Side-chain substitutions in a nanobody against a SUMO-like protein

The starting design is a 119-residue nanobody that sits against strands and adjoining loops of the small ubiquitin-related modifier 2-like protein of Salvia hispanica. All structures and binding effects described here come from computation rather than experiment.

Target: MADAKIEISFKNQAGEQMYVRVKVSTEIKRLLKSYCIQKHLEYGTVDFYLEGIRVPRIGTIGQAGLKDDDIIDVVAPVFGGGPSNPSC

Starting nanobody: EVQLVESGGGVVQPGGSLRLSCAASGSISSFDMLAWYRQAPGKQRELVALILSDGRTASADSVKGRFTISRVNAKDTVYLQMNSLRPEDTALYYCYMGRPFRRSAGRYWGQGTLVTVSS

Predicted starting complex, target first:
Amino acid sequence: MADAKIEISFKNQAGEQMYVRVKVSTEIKRLLKSYCIQKHLEYGTVDFYLEGIRVPRIGTIGQAGLKDDDIIDVVAPVFGGGPSNPSC
Amino acid sequence: EVQLVESGGGVVQPGGSLRLSCAASGSISSFDMLAWYRQAPGKQRELVALILSDGRTASADSVKGRFTISRVNAKDTVYLQMNSLRPEDTALYYCYMGRPFRRSAGRYWGQGTLVTVSS
Repeated sequence: MADAKIEISFKNQAGEQMYVRVKVSTEIKRLLKSYCIQKHLEYGTVDFYLEGIRVPRIGTIGQAGLKDDDIIDVVAPVFGGGPSNPSC
Repeated sequence: EVQLVESGGGVVQPGGSLRLSCAASGSISSFDMLAWYRQAPGKQRELVALILSDGRTASADSVKGRFTISRVNAKDTVYLQMNSLRPEDTALYYCYMGRPFRRSAGRYWGQGTLVTVSS
């Protein structure tokens, strides 16, 4: 009962937002891995940023200073910056 | 302490081009991430493009193919080339430079340069 919950979101490069309610005691690694599973991404292939600050991959939500309504940017940086191959 | 100074903003017609510059007062080669963010009136600040120390880049899909981030370490400067500008690109553009997960030291923001796309 005592665990505070916050609502945060992930915003990918397409601008799609996925909202998640989490306890502040939740481990950040679990949160990030859960996002990757839901989006069919491999955990090591994406980076997570909160207003230009890399989200740490260890510790809890509360220790990282995440707050209600925070938006985490999710990006998959690439070399060259060219367009992806068309998907068939 | 590193200071960032943006320049290159202005008023431009739709379809036009601008090149933003962000000059650092110190070496940029030690930063993990260099980026441009923007904030339109009444909206949250959003990531536009980033470039990592290993040369990888990412950008918002809304600007992909139109905006290109680049860096010239010898000039301690990061650039944003903006082509095919649209009215919805109107915003205050901020330069950001940051080091890996550490204390807040080593994270720097510019004060912004205004881009207005209007006929």

Residues are numbered sequentially along each chain, not by an antibody scheme. The nanobody's CDR2 lies along the target's Val75 and Pro77 to Phe79, while Met33 in CDR1 covers the target's Tyr49 and Gly52. CDR3 reaches the target loop from Glu51 to Ile53. The framework also takes part, with Arg45 forming a salt bridge to the target's Glu51 and Asp61 meeting its Gln13 and Ala14. Each round alters the parent, meaning the best nanobody so far.

Round 1 introduces Pro100Ile and Phe101Tyr in CDR3, and the pair is predicted to be helpful. Neither old residue touches the target consistently. Now Ile100 rests against the target's Tyr49 and Arg54, and Tyr101 also lies against Arg54. A branched hydrocarbon suits an aromatic face, and a tyrosine ring can stack along arginine, so the added contact plausibly explains the gain, though neither substitution can be credited alone. This variant becomes the parent.

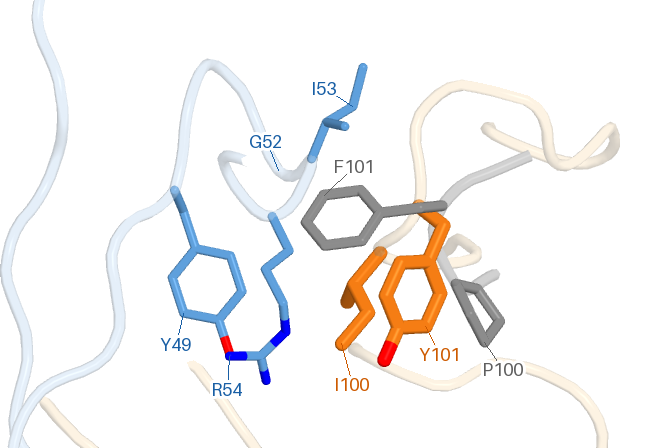
Pro100Ile and Phe101Tyr near target Tyr49, Gly52, Ile53 and Arg54, with old side chains in gray, new ones in orange and target residues in blue. Only one of the repeated predictions is pictured each time, with dashes for its possible hydrogen bonds; the description keeps to bonds found in a majority of the models.

Round 2 pairs Asp54Tyr in CDR2 with Arg107Tyr in CDR3, and the variant is predicted to bind far worse. In the parent, Asp54 only grazes the target's Phe79, while Arg107 leans on its Ile53. Aromatic rings might seem suited to such hydrophobic neighbors, yet the variant has no reliable modelled position, so its contacts cannot be read. The parent stays.

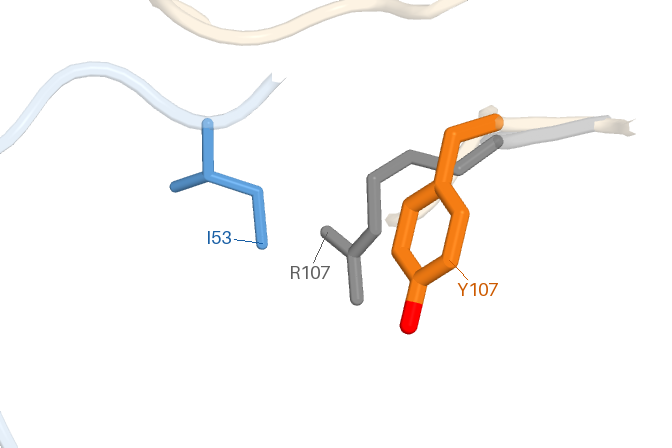
Arg107Tyr beside target Ile53, overlaid on the parent's pose.

Round 3 makes Leu52Met and Asp54Trp, both in CDR2, with a strongly negative predicted effect. The parent's Leu52 sits against the target's Pro77, and the variant cannot be placed with confidence. Methionine keeps the hydrophobic character but loses the branched shape, while tryptophan adds considerable bulk near the target's Phe79. Either could disturb the fit.

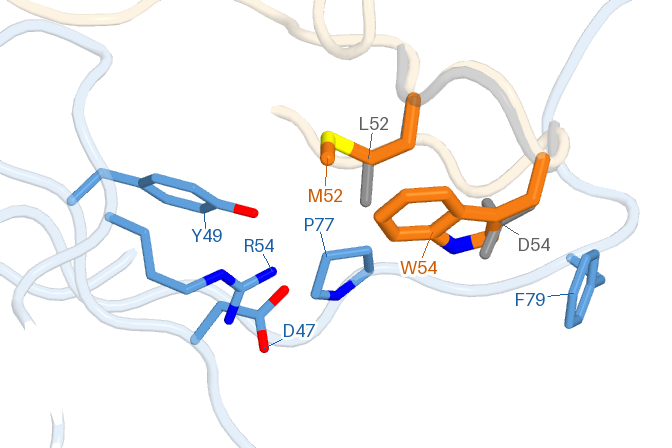
Leu52Met and Asp54Trp near target Tyr49, Pro77 and Phe79, overlaid on the parent's pose.

In round 4, Leu52Ala and Arg56Asp are predicted to be very harmful, leaving no dependable binding arrangement. The parent's Arg56 stretches along the target's Pro77, Val78 and Phe79, a reminder that arginine offers a long nonpolar stem as well as a charge. Both replacements are much shorter and probably leave this hydrophobic stretch poorly covered.

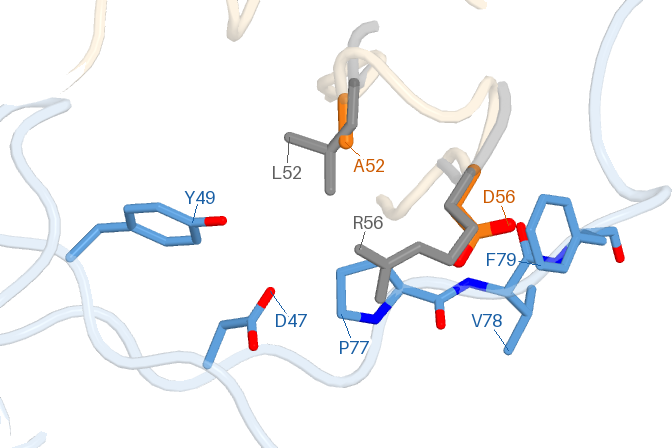
Arg56Asp and Leu52Ala near target Tyr49, Pro77, Val78 and Phe79, overlaid on the parent's pose.

Round 5 combines Asp54Lys with Tyr101Leu, and binding is predicted to be much worse. One substitution reverses a charge beside the target's Phe79, and the other removes the ring that lies against its Arg54. With no trustworthy model of the complex, their effects cannot be separated.

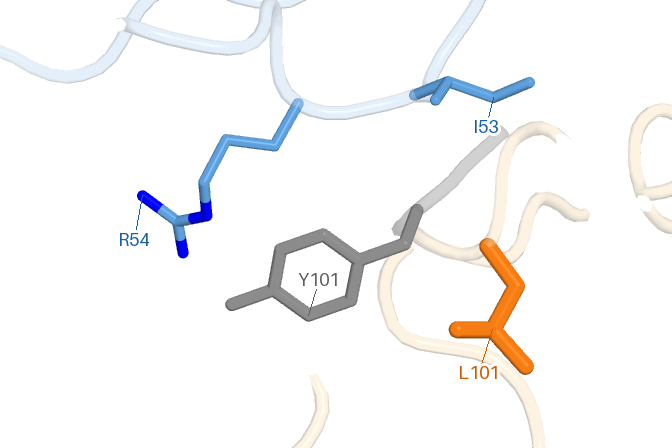
Tyr101Leu beside target Ile53 and Arg54.

For Asp54Asn and Arg107Thr, in round 6, the predicted effect is sharply negative, and the nanobody finds no convincing placement. Asparagine keeps roughly the shape of aspartate but drops its charge. Threonine may be too short to reach the target's Ile53 as Arg107 does, although length would not explain the earlier result with tyrosine. Both rounds change the same two positions, so either position could be responsible.

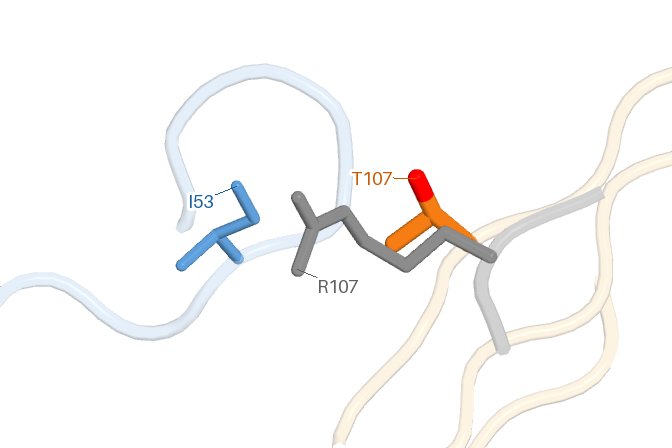
Arg107Thr beside target Ile53, overlaid on the parent's pose.

Round 7 brings Arg56Met together with Tyr96Val in CDR3, a pair predicted to be very harmful. Methionine resembles the stem that Arg56 lays along the target's Pro77 to Phe79, but lacks its broad, charged tip. Valine may fall short of the target's Gly52, which Tyr96 touches. These remain guesses because the variant's position is uncertain.

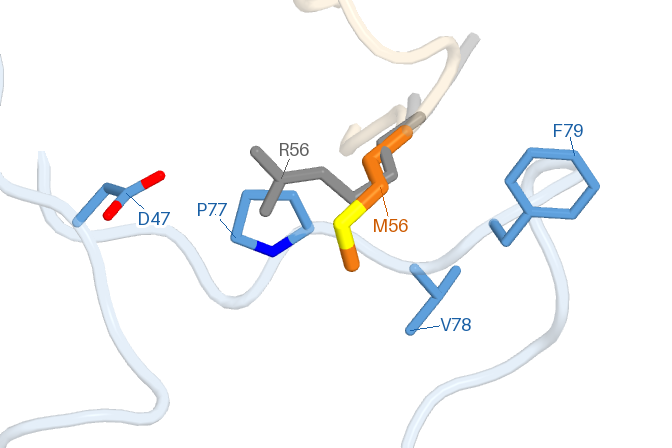
Arg56Met near target Asp47, Pro77, Val78 and Phe79.

With Leu50Pro and Leu52Met, the round 8 variant is predicted to bind far worse and has no credible docked structure. In the parent, these CDR2 leucines meet the target's Tyr49 and Pro77, respectively. Proline restricts the backbone and removes an amide hydrogen, so it may distort the strand that presents both side chains.

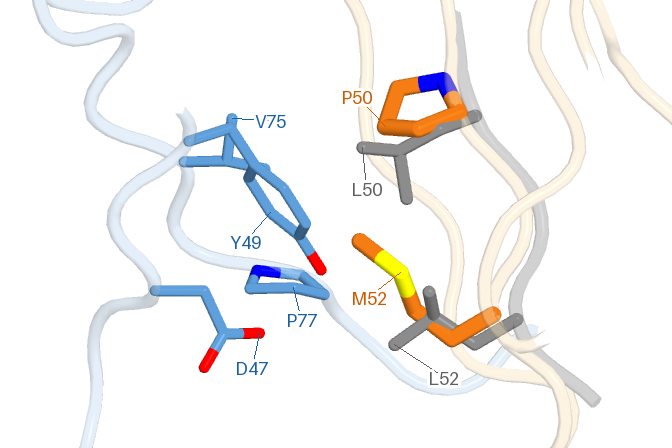
Leu50Pro and Leu52Met near target Tyr49, Val75 and Pro77.

Round 9 tests Leu52Asn with Thr57Val, and the predicted effect is strongly negative, with the binding position unresolved. Asparagine puts a polar amide where leucine meets the target's nonpolar Pro77. The parent's Thr57 forms a backbone-to-backbone hydrogen bond with the target's Val78, which valine could in principle keep. Suspicion therefore leans toward position 52, without proof.

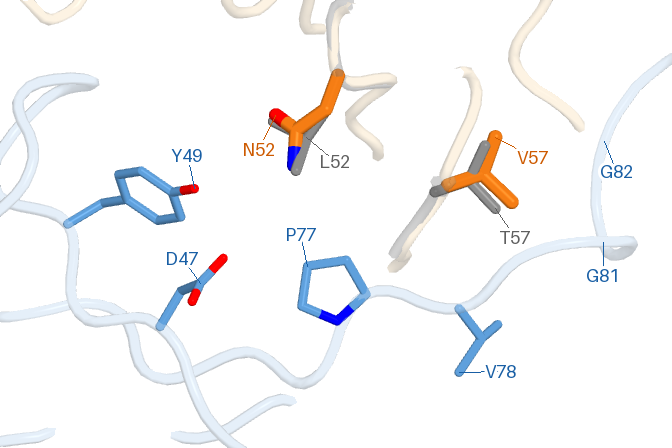
Thr57Val and Leu52Asn near target Tyr49, Pro77 and Val78, overlaid on the parent's pose.

Round 10 makes Asp54Tyr and Arg102Ser, which are predicted to be very harmful and yield no reliable complex. Arg102, in CDR3, has no lasting target contact and Asp54 merely brushes the target's Phe79, so the contacts do not explain the loss. Every pair that replaces Asp54 has fared badly, which may mean that it helps shape CDR2.

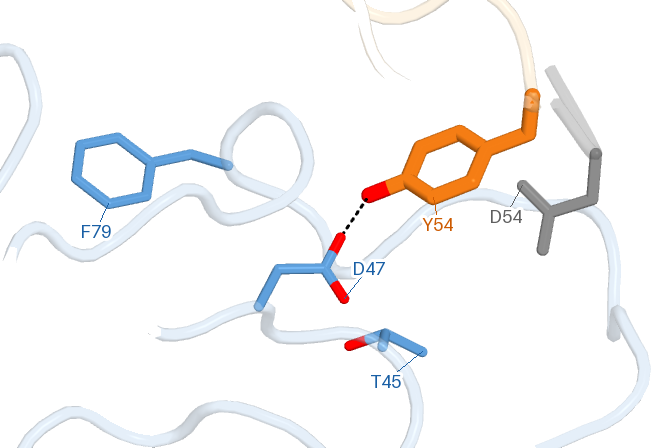
Asp54Tyr near target Thr45, Asp47 and Phe79.

In round 11, Ser59Asn in CDR2 and Tyr101Trp give a variant predicted to bind worse. Asn59 keeps the serine's backbone hydrogen bond to the target's Gln13, but Trp101 loses the tyrosine's steady contact with the target's Arg54. Elsewhere, the nanobody's Thr68 gains contact with the target's Pro83, while the parent's salt bridge from Glu46 to the target's Lys11 disappears. The lost contacts seem to outweigh the new one, and the parent stays.

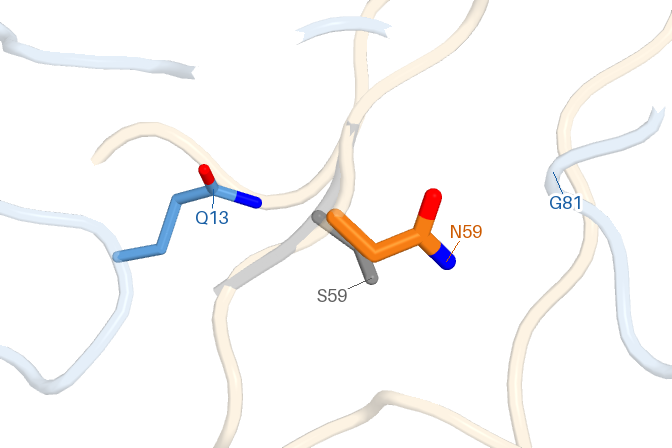
Ser59Asn near target Gln13 and Gly81.

Round 12 makes Tyr96Leu alone, and it is predicted to be helpful. Where tyrosine touches the target's Gly52, leucine touches both Glu51 and Gly52. Three more contacts appear: the nanobody's Tyr37 hydrogen-bonds to the target's Asp73, Gln44 meets its Ile71, and Arg107 forms a salt bridge with its Glu51. Leucine may let the surfaces settle closer while retaining reach that valine would lack. This variant becomes the parent.

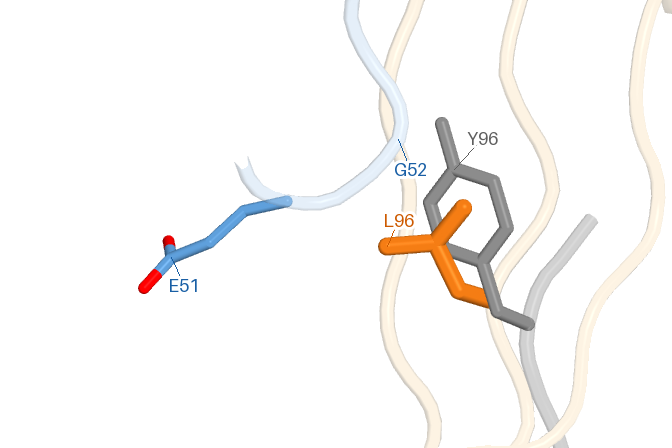
Tyr96Leu beside target Glu51 and Gly52.

Round 13 combines Arg56Met and Ser59Asn, and binding is predicted to be far worse, with no clear placement on the target. Asn59 preserved its backbone bond to the target's Gln13 in round 11, whereas both variants with Met56 lose a defined position. The likelier cause is thus the removal of arginine from the target's Pro77 to Phe79 stretch.

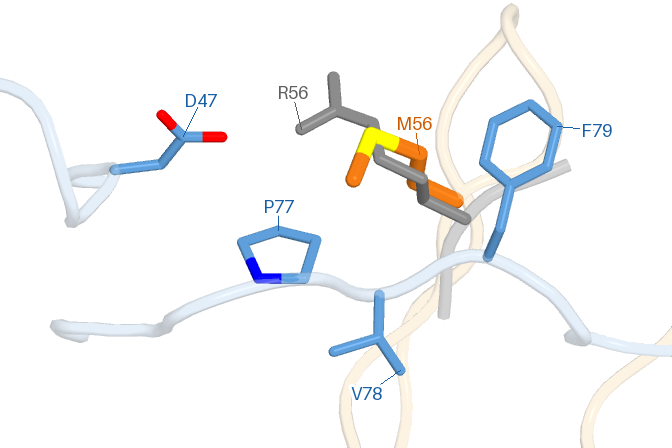
Arg56Met near target Asp47, Pro77, Val78 and Phe79.

Round 14 introduces Arg56Asn and Thr57Pro, for a heavily negative predicted effect and another complex too uncertain to interpret. Asparagine has much less reach than arginine along the target's Pro77 to Phe79. Proline constrains the very backbone that hydrogen-bonds to its Val78, so both neighboring attachments may suffer.

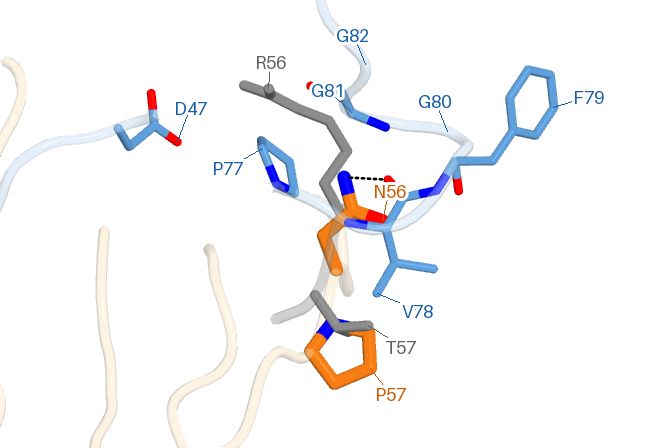
Arg56Asn and Thr57Pro near target Pro77, Val78, Phe79 and Gly80.

Round 15 pairs Leu34Met in CDR1 with Gly106Tyr in CDR3, and the variant is predicted to bind far better. Position 34 has no steady target contact before or after, and Tyr106 adds only a glancing touch on the target's Ile53 where glycine had none. Around them, the nanobody's Ala105 reaches that Ile53, Leu52 takes over from Leu50 and Ile100 at the target's Tyr49, and Arg45 replaces Arg107 in the salt bridge to its Glu51. Direct contacts explain little of the gain, which may come from repacking the nanobody's interior or stiffening CDR3. Both substitutions pass into the new parent.

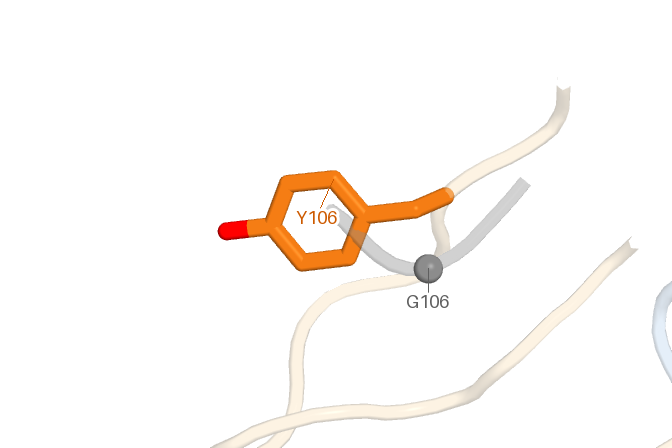
Close-up of Gly106Tyr, with no target residue near enough to be drawn.

Round 16 makes Met33Arg and Leu96Tyr, a combination predicted to be very harmful, and no dependable complex emerges. Arginine puts a charge where methionine covers the target's Tyr49 and Gly52, and tyrosine undoes the leucine fit against its Glu51 and Gly52. Earlier parents held a defined position with Tyr96, so Arg33 is the stronger suspect.

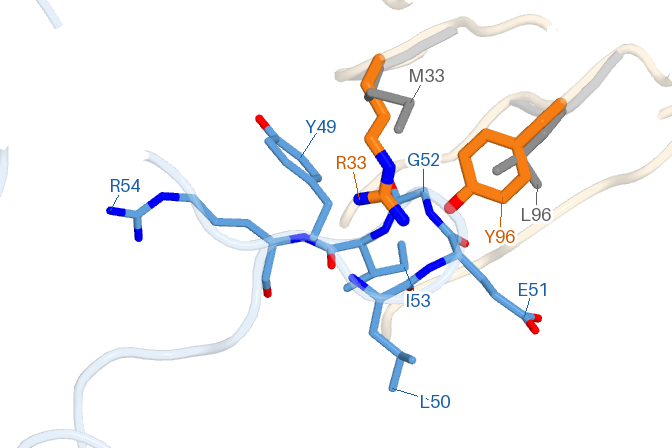
Met33Arg and Leu96Tyr near target Tyr49, Glu51 and Gly52, overlaid on the parent's pose.

The best design overall comes from round 15 and carries Leu34Met, Tyr96Leu, Pro100Ile, Phe101Tyr and Gly106Tyr. It is predicted to bind far better than the start, with a confidently modelled interface.

Final nanobody: EVQLVESGGGVVQPGGSLRLSCAASGSISSFDMMAWYRQAPGKQRELVALILSDGRTASADSVKGRFTISRVNAKDTVYLQMNSLRPEDTALYYCLMGRIYRRSAYRYWGQGTLVTVSS

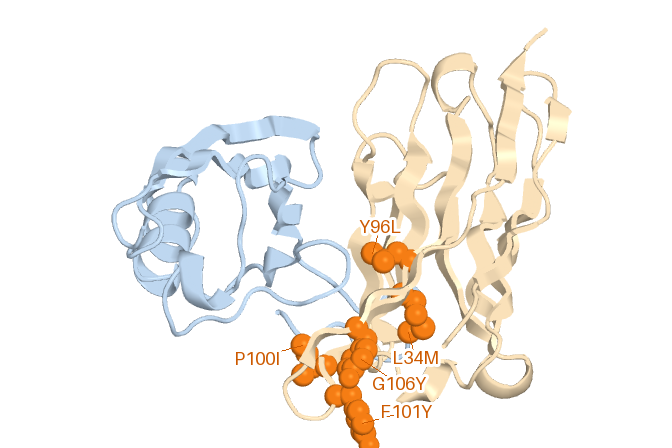
The whole final complex, with the target in pale blue, the nanobody in pale orange and side chains that differ from the start as orange spheres.

Against this target, the predictions favor nonpolar cover over Tyr49, Gly52, Val75 and Pro77, supplied by the nanobody's Met33, Leu50, Leu52 and Ala58. They favor a long arginine at 56 along the target's Pro77 to Phe79, with backbone hydrogen bonds from position 57 to its Val78 and from 59 and 61 to its Gln13. In the framework, Tyr37 offers a hydroxyl to the target's Asp73 and Arg45 a positive charge to its Glu51.

In CDR3, leucine is preferred to tyrosine at 96, the only substitution tested alone. The nanobody's Ile100, Ala105 and Arg107 gather around the target's Ile53, and Arg107 also hydrogen-bonds to the backbone of the target's Leu50 and Glu51. Met34 and Tyr106 are worth keeping together, despite their scant direct contact. Although the evidence comes from paired substitutions, the predictions argue against replacing the nanobody's Leu52, Asp54, Arg56 or Arg107, placing proline at 50 or 57, or putting arginine at 33.